# Nanobody variants against a DUF427 domain-containing protein

The target is a DUF427 domain-containing protein with the sequence: MVTVSVKDTILAQSDKPVKLESSDYFPPESVNKDAFFESPTTYTCPWKGHATYYSANVNGATLPDVAWAYLQPKPAAAQIAGHFAFDKARHLYVSGVHYI

The starting binder is a nanobody (VHH) of 125 residues: EVQLVESGGGVVQPGGSLRLSCAASGFTFSNYWMYWYRQAAGIERELIAAIDTEGDTYYVDSVKGRFTISRDNSENTMYLQMNSLRAEDTGLYYCARLVVTSSSGRRLGAIYFSWGQGTLVTVSS

The two are predicted to dock like this:
Amino acid sequence: MVTVSVKDTILAQSDKPVKLESSDYFPPESVNKDAFFESPTTYTCPWKGHATYYSANVNGATLPDVAWAYLQPKPAAAQIAGHFAFDKARHLYVSGVHYI
Amino acid sequence: EVQLVESGGGVVQPGGSLRLSCAASGFTFSNYWMYWYRQAAGIERELIAAIDTEGDTYYVDSVKGRFTISRDNSENTMYLQMNSLRAEDTGLYYCARLVVTSSSGRRLGAIYFSWGQGTLVTVSS
């Protein structure tokens, strides 16, 4: 069980996030989507495609650009379609991490 | 109403072939990536192939060179041609699409996979 949280608010929790590069990608059904809203920040990866960035609102605090997802990835990243990854440099607590 | 209906499963001997179909309705098929997943007994669904809106394809290594995904947008149908079947290919085969709806203000729209009922493929001698 891998859990991403902020001040006891769970943002995502999955037994098997998809590990790609240095990130854990959480299936869309495992993400607390009520905590997030879209950010105008954009990034285009040459092989994964266009990343949509998300900010979170937790207990009245805004965490800008804390997560991203590839909603229409290029073919080589099909396994992470719709999956959320999280910026480890934010004030996030990550527990139960298993690198496979 | 959105529906994905898989068909074409059956029993074949190792080395045999099957062609699976996924008939889609209730959405604009040509605007969506389409996916094939499979589920063996006691195992989670696993991605095996995907096809984007431009027809570019992805395959996991275990099926590369044996399986071919394709789509016919005029018939709202996706296919999976499976050749050189092995016992480990046995399982339920699902077609899927990722549903994304518009966000509203500071609230995300829906993001989730929509699945068909699955079609069973059994490879046994």
């Amino acid at each position: 069980m891998v859990t991403v949280s902020v001040k006891d608010t769970i943002l995502a929790q999955s037994d098997k996030p998809v590990k790609l590069e240095s990130s854990d990608y959480f299936p869309p059904e495992s993400v607390n989507k009520d905590a997030f809203f879209e950010s105008p920040t954009t990034y285009t990866c040459p092989w994964k495609g266009h990343a949509t960035y998300y900010s979170a609102n937790v207990n009245g605090a805004t965490l800008p650009d804390v997560a991203w997802a590839y909603l229409q990835p290029k073919p080589a990243a099909a396994q992470i379609a719709g999956h959320f990854a999280f910026d480890k440099a934010r004030h996030l607590y990550v527990s139960g991490v298993h690198y496979i | 109403e959105v529906q994905l209906v898989e068909s074409g499963g059956g029993v074949v001997q190792p080395g045999g072939s099957l062609r699976l179909s996924c008939a889609a309705s209730g959405f604009t098929f040509s605007n969506y990536w389409m996916y094939w997943y499979r589920q063996a007994a006691g195992i989670e669904r696993e991605l095996i192939a995907a096809i984007d809106t431009e027809g570019d394809t992805y395959y996991v290594d275990s099926v590369k060179g044996r399986f071919t995904i394709s789509r016919d947008n005029s018939e709202n149908t996706m296919y999976l041609q499976m050749n050189s079947l092995r016992a480990e290919d046995t399982g339920l085969y699902y077609c899927a699409r990722l549903v994304v709806t518009s966000s509203s203000g500071r609230r995300l729209g829906a993001i989730y996979f929509s699945w068909g009922q699955g079609t069973l493929v059994t490879v046994s001698s």

Residues are numbered sequentially along each chain, without an antibody numbering scheme. One part of the target site comprises helical Pro28, Lys33 and Asp34 and the strand residues Phe36, Phe37, Glu38, Tyr54 and Phe84. The other is a loop running from Leu71 to Gly82. The starting binder's third complementarity-determining region (CDR3) spans both parts, while its CDR1, CDR2 and framework Leu47 meet the loop.

All structures and binding effects described here come from computation rather than measurement. Each design is compared with its parent sequence, the best design up to that point.

## 1. Ser103→Asn

Ser103→Asn likely disfavors complex formation strongly. In the parent sequence, this CDR3 serine only grazes target Glu38, and the variant cannot be placed reliably on the target. So slight a contact does not explain the loss. The mutation is discarded.

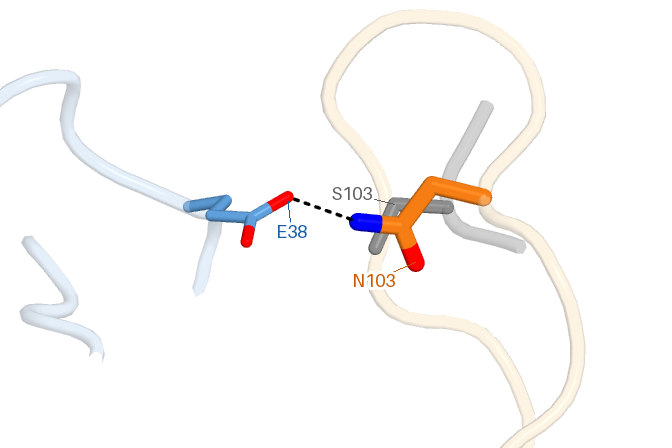
Ser103→Asn beside target Glu38, with the old side chain gray, the new one orange and the target blue, as in all close-ups. These views use one predicted model apiece and draw its polar contacts as dashes; the text counts only contacts that most of the models share.

## 2. Trp33→Leu, Tyr58→Trp and Ile111→Val

Predicted affinity after Trp33→Leu, Tyr58→Trp and Ile111→Val stands about level with that of the parent sequence, which is retained. On the target loop, binder Leu33 keeps only Pro73 and Trp58 only Pro75. Val111 reaches target Pro28 but gives up Leu71, Phe84 and a backbone hydrogen bond to Lys33. Gains elsewhere, including a backbone hydrogen bond between binder Arg106 and target Glu38, may compensate.

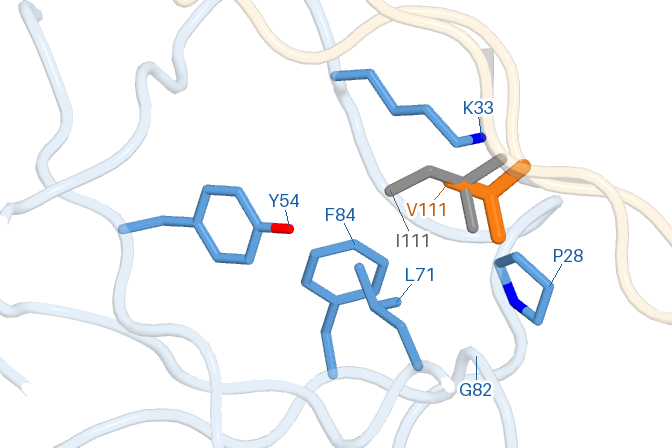
Ile111→Val among target Pro28, Lys33, Leu71 and Phe84.

## 3. Tyr112→Gln

Tyr112→Gln in the binder is expected to lower affinity sharply and is rejected. The tyrosine merely brushes target Pro28, yet its replacement leaves no dependable model of the complex. The ring might support the shape of CDR3, but target contacts alone do not account for the result.

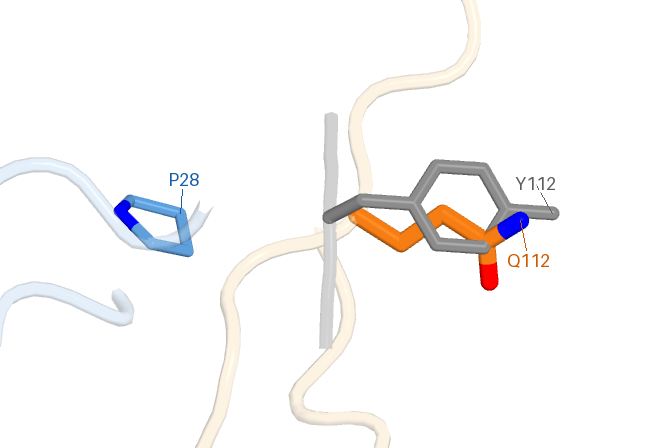
Tyr112→Gln superimposed on the parent pose, near target Pro28.

## 4. Ile111→Asp

As long as Ile111→Asp is included, the binder is predicted to underperform the parent sequence by far. Binder Ile111 lies against target Lys33, Leu71 and Phe84, whereas the variant has no well-defined binding mode. Burying a carboxylate in this largely nonpolar patch is probably costly, even with a lysine nearby. Isoleucine stays.

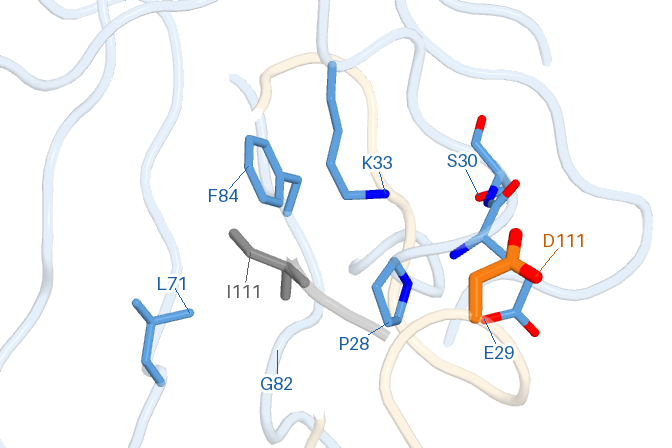
Ile111→Asp overlaid on the parent pose, with target Pro28, Lys33, Leu71 and Phe84.

## 5. Leu108→Thr

Grafting Leu108→Thr onto the parent sequence greatly loosens its predicted grip. This CDR3 leucine rests against target Phe36, Phe37, Glu38 and Tyr54. Threonine is shorter, β-branched and partly polar, so it plausibly covers this aromatic surface poorly. No credible complex emerges, and the mutation is dropped.

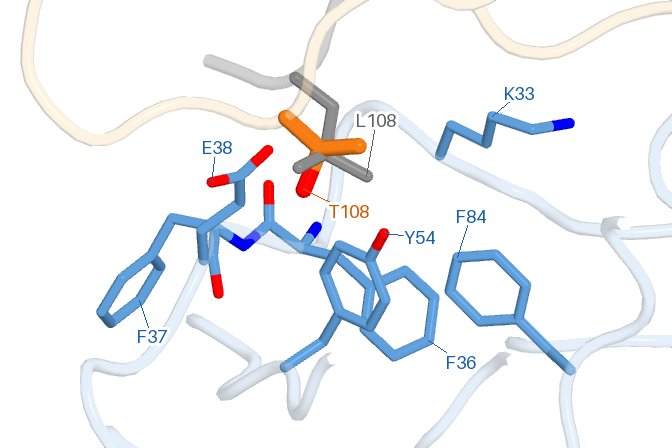
Leu108→Thr facing target Phe36, Phe37, Glu38 and Tyr54.

## 6. Thr57→Ala and Tyr112→Arg

Together, Thr57→Ala and Tyr112→Arg likely disfavor complex formation severely, and neither is kept. Binder Thr57 and Tyr112 make only marginal contact with target Pro75 and Pro28, respectively, and the variant's placement is uncertain. Design 3 casts suspicion on the loss of Tyr112, although the contacts offer no explanation.

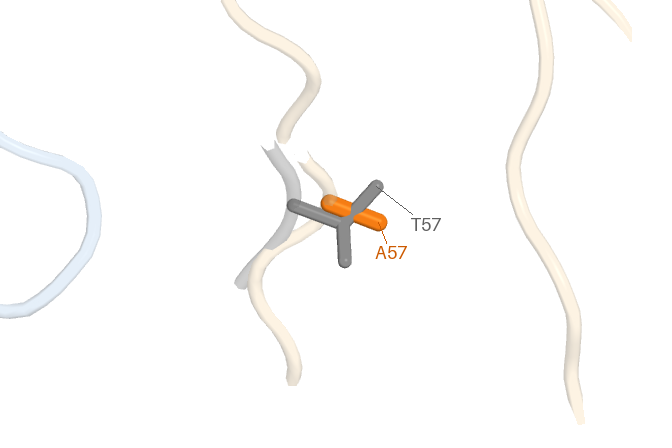
Thr57→Ala superimposed on the parent pose, with no target residue close enough to draw.

## 7. Tyr58→Phe, Val100→Leu and Leu108→Gln

Computed affinity after Tyr58→Phe, Val100→Leu and Leu108→Gln stands far below that of the parent sequence, which remains in place. There, binder Tyr58 meets target Pro75, Ala76 and Ala78, and binder Val100 meets target Leu71. The variant yields no reliable structure of the complex. Putting a polar amide where Leu108 meets the target's aromatic patch is a plausible cause, but it is not isolated.

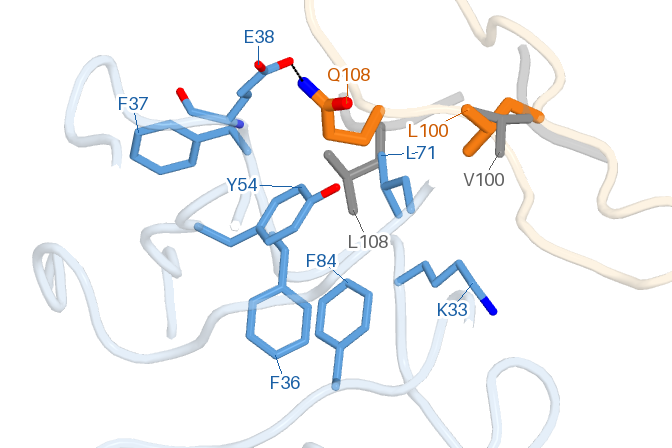
Leu108→Gln and Val100→Leu with target Phe36, Phe37, Tyr54 and Leu71.

## 8. Asn31→Tyr and Leu108→Asn

Asn31→Tyr and Leu108→Asn in the binder are expected to lower affinity drastically, and both are set aside. Asn31 in CDR1 scarcely reaches target Gln72, so replacing the well-packed Leu108 with a polar residue seems the likelier problem. Without a settled pose, the new contacts cannot be assessed.

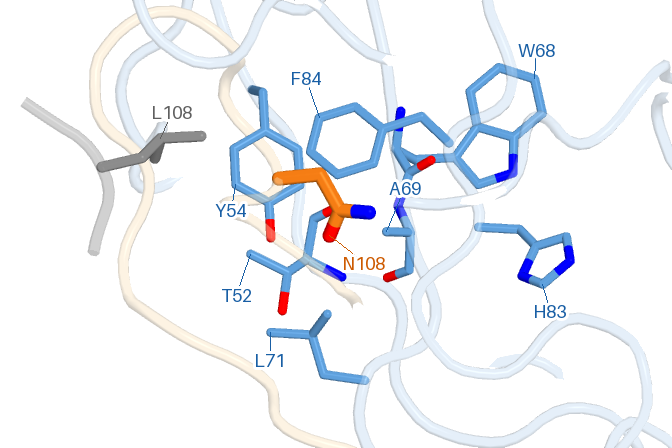
Leu108→Asn overlaid on the parent pose, with target Tyr54, Trp68, Leu71 and Phe84.

## 9. Leu108→Phe, Gly109→Glu and Ile111→Gln

With Leu108→Phe, Gly109→Glu and Ile111→Gln included, the binder is predicted to fall far short of the parent sequence. Binder Gly109 has no persistent target contact, but it may allow a bend that positions Leu108 and Ile111 on their nonpolar patches. Added bulk, lost flexibility or added polarity could each contribute. The variant lacks a convincing binding mode and is discarded.

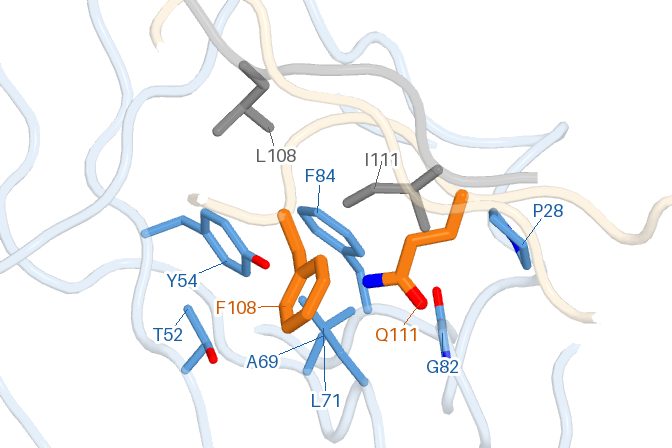
Ile111→Gln and Leu108→Phe laid onto the parent pose, with target Pro28, Tyr54, Leu71 and Phe84.

## 10. Ser103→Ile, Arg106→Lys and Phe113→Glu

Grafting Ser103→Ile, Arg106→Lys and Phe113→Glu onto the parent sequence greatly weakens its modelled hold on the target. In the parent, binder Arg106 leans on target Phe37, and binder Phe113 on target Pro28 and Ala81. Glutamate would probably suit those last two poorly, though the other mutations may share responsibility. The variant's pose is unresolved, and none of the three is kept.

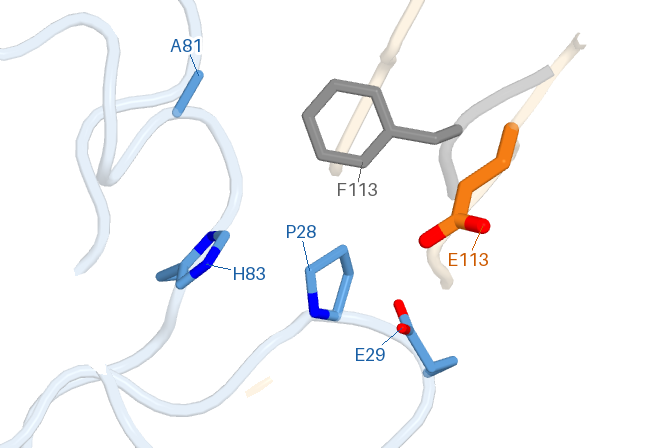
Phe113→Glu superimposed on the parent pose, near target Pro28, Glu29, Ala81 and His83.

## 11. Tyr35→Leu, Leu108→Phe and Tyr112→Phe

Tyr35→Leu, Leu108→Phe and Tyr112→Phe likely disfavor complex formation strongly and are rejected. The binder loses the Tyr35 ring that touches target Ala81, gains bulk at 108 and sheds a hydroxyl at 112. No trustworthy complex results. Hydrophobicity alone may not suffice at 108, but the three effects cannot be separated.

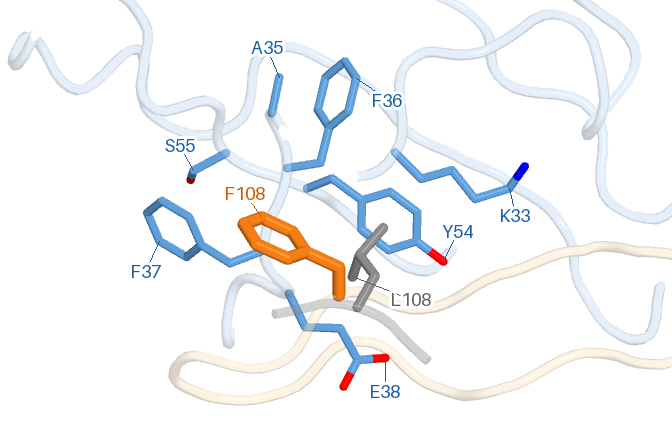
Leu108→Phe overlaid on the parent pose, with target Phe36, Phe37, Glu38 and Tyr54.

## 12. Trp33→Ile and Tyr58→Trp

Predicted affinity after Trp33→Ile and Tyr58→Trp stands above that of the parent sequence, and this design becomes the new parent. Binder Trp33 spreads over target Pro73, Lys74, Pro75 and Ala78, whereas Ile33 sits against Gln72 and forms a backbone hydrogen bond to it. Trp58 keeps target Pro75 and Ala76 but releases Ala78.

Binder Tyr35 and Asp52 now reach target Ala78 and Pro75, respectively, suggesting that a smaller residue at 33 lets its neighbors close on the loop. Binder Ile111 takes over target Pro28 from Phe113, while losing target Leu71 and its hydrogen bond to Lys33. Neither mutation can be credited alone.

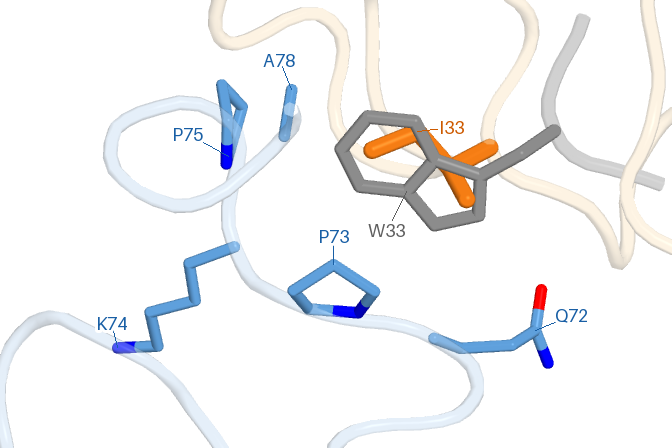
Trp33→Ile beside target Gln72, Pro73, Lys74, Pro75 and Ala78.

## 13. Trp58→Val, Leu98→Phe and Leu108→Met

Trp58→Val, Leu98→Phe and Leu108→Met are expected to lower affinity steeply and are not adopted. They shrink the side chain covering target Pro75 and Ala76, enlarge the one against Leu71 and Gly82, and reshape the one on the aromatic patch. Any of these could spoil the fit, and the variant cannot be positioned with confidence.

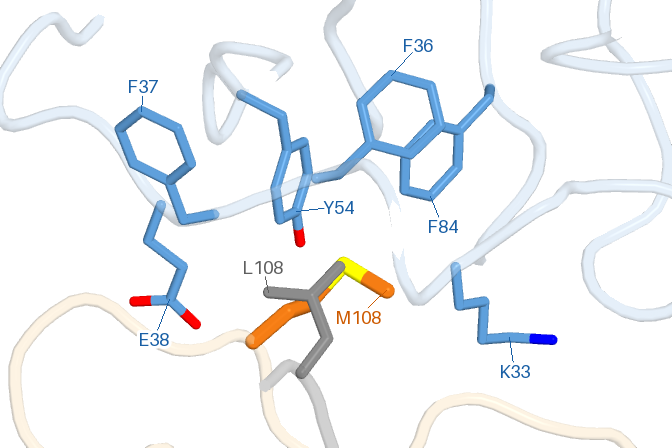
Leu108→Met among target Phe36, Phe37, Tyr54 and Phe84.

## 14. Thr57→Met

With Thr57→Met included, the binder is predicted to track the parent sequence closely. Both side chains only skim target Pro75, which suggests that this CDR2 position contributes little. Binder Leu98 loses contact with target Gly82 at no evident cost. Threonine is retained.

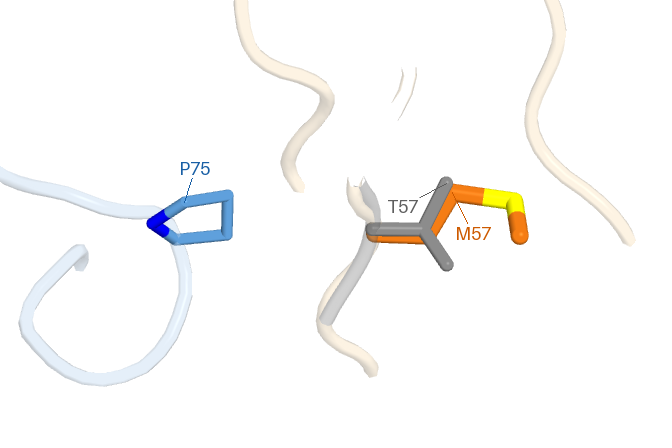
Thr57→Met near target Pro75.

## 15. Tyr35→Trp

Grafting Tyr35→Trp onto the parent sequence greatly loosens its computed grip. The larger CDR1 ring keeps target Ala78 and Ala81 and adds Pro73. Binder Leu98 loses target Gly82, but that also happens harmlessly in design 14. The contacts therefore do not explain the decline, and touching more residues need not mean a better fit. Tyrosine stays.

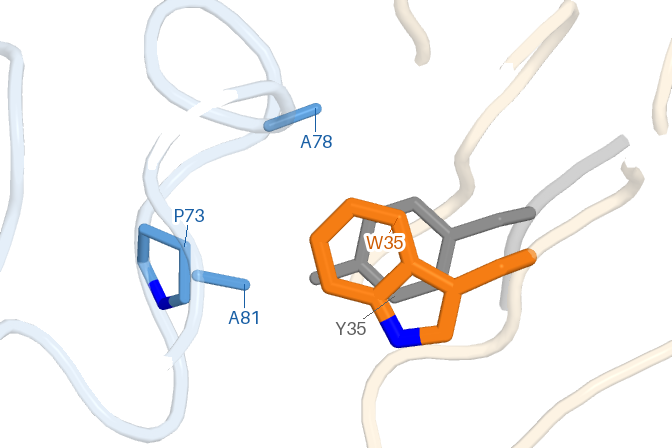
Tyr35→Trp with target Pro73, Ala78 and Ala81.

## 16. Tyr32→Asp, Asp52→Met and Leu98→Val

Tyr32→Asp, Asp52→Met and Leu98→Val likely disfavor complex formation and are discarded. Binder Asp32 nearly loses the contact that tyrosine makes with target Gln72, and the shorter Val98 exchanges target Leu71 for Ala81. Binder Ile111 also loses packing against target Pro28 and Lys33. These losses appear to outweigh new backbone hydrogen bonds in CDR3 and the reach of Met52 to target Lys74.

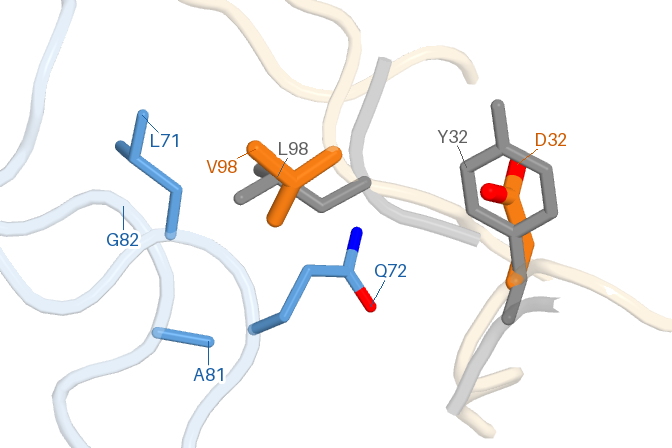
Leu98→Val and Tyr32→Asp with target Leu71, Gln72, Ala81 and Gly82.

## 17. Ser102→Arg

Modelled affinity after Ser102→Arg stands above that of the parent sequence, and the mutation is carried forward. The CDR3 serine has no stable partner, whereas the long, positively charged arginine forms a salt bridge with target Glu38. Binder Arg106 and Leu108 also gain hydrogen bonds to the target backbone at Glu38 and Phe36, respectively. The charge pair plausibly helps seat CDR3 along this strand.

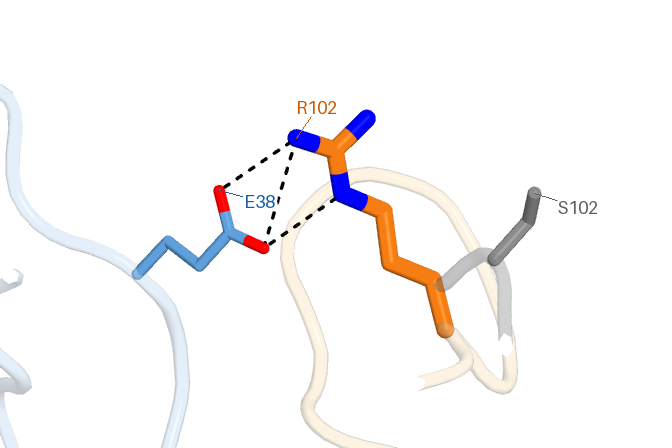
Ser102→Arg beside target Glu38.

## 18. Leu98→Ile

Leu98→Ile in the binder is expected to lower affinity sharply, so leucine is kept. Leu98 touches target Leu71 in the parent sequence, but its isomer gives no reliable bound arrangement. Since size and hydrophobicity hardly change, branching nearer the backbone may disturb that contact or the base of CDR3.

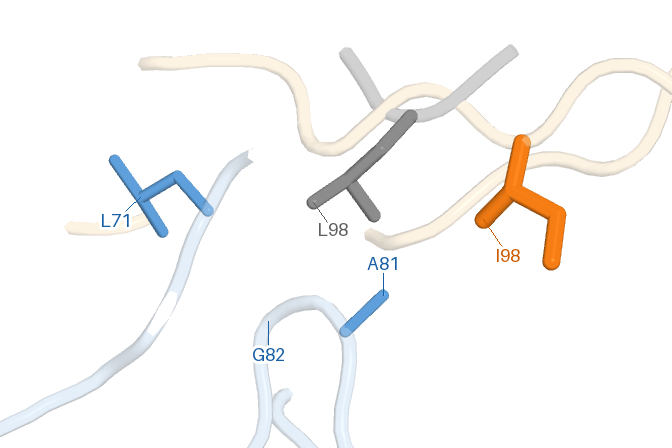
Leu98→Ile with target Leu71, Ala81 and Gly82.

## 19. Ile33→Asn, Ser103→Arg and Ile111→Leu

As long as Ile33→Asn, Ser103→Arg and Ile111→Leu are included together, the binder is predicted to outbind the parent sequence, and all three are kept. Asn33 preserves the contacts with target Gln72 and adds a hydrogen bond to the Pro73 backbone. Arg103 forms a salt bridge with target Asp34, which neither serine nor the asparagine and isoleucine tried earlier could supply. Leu111 retains target Pro28, Lys33 and Phe84. The new polar interactions are a reasonable explanation, although no mutation is isolated.

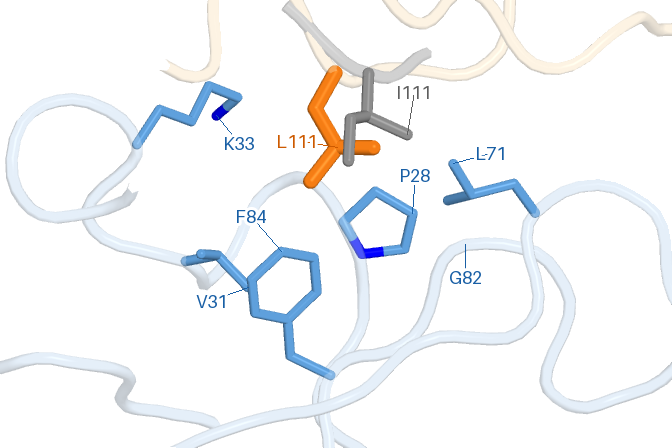
Ile111→Leu among target Pro28, Val31, Lys33 and Phe84.

## The resulting binder and what the predictions favor

Design 19 is the best overall, with predicted binding far better than that of the start and a confidently modelled interface. It differs from the start by Trp33→Asn, Tyr58→Trp, Ser102→Arg, Ser103→Arg and Ile111→Leu.

Its sequence is: EVQLVESGGGVVQPGGSLRLSCAASGFTFSNYNMYWYRQAAGIERELIAAIDTEGDTWYVDSVKGRFTISRDNSENTMYLQMNSLRAEDTGLYYCARLVVTRRSGRRLGALYFSWGQGTLVTVSS

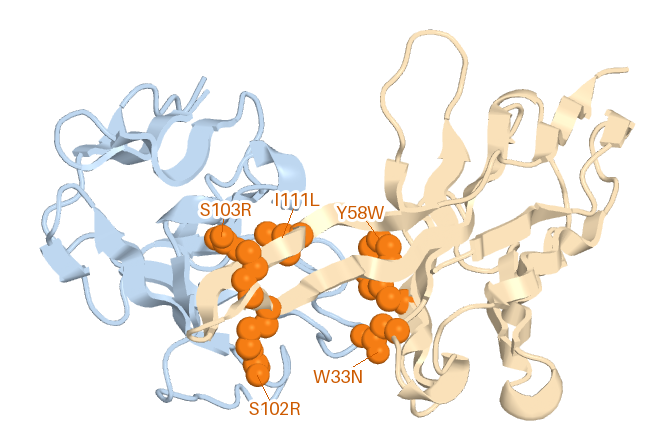
The whole final complex, with the target pale blue, the binder pale orange and side chains that differ from the start as orange spheres.

The predictions favor a CDR3 with closely fitted nonpolar side chains. Binder Leu108 lies on target Phe36, Tyr54 and Phe84, and an aliphatic residue at 111 covers target Pro28, Lys33 and Phe84. Binder Leu98 and Val100 meet target Leu71, while Phe113 meets target Pro28 and Ala81. Beside this core, arginines at 102 and 103 pair with target Glu38 and Asp34, although only Arg102 is shown to help on its own.

Against the target's proline-containing loop, the favored binder combination is tyrosine at 35, tryptophan at 58 and a modestly sized residue at 33, such as an asparagine that can hydrogen-bond to the loop backbone.

The predictions argue against replacing Leu108, since every design that does so fares far worse, albeit mostly alongside other mutations. They also disfavor acidic or polar residues at 111, β-branching at 98, tryptophan at 35 and asparagine at 103. Binder Tyr112 is best left in place, despite its slight contact with the target.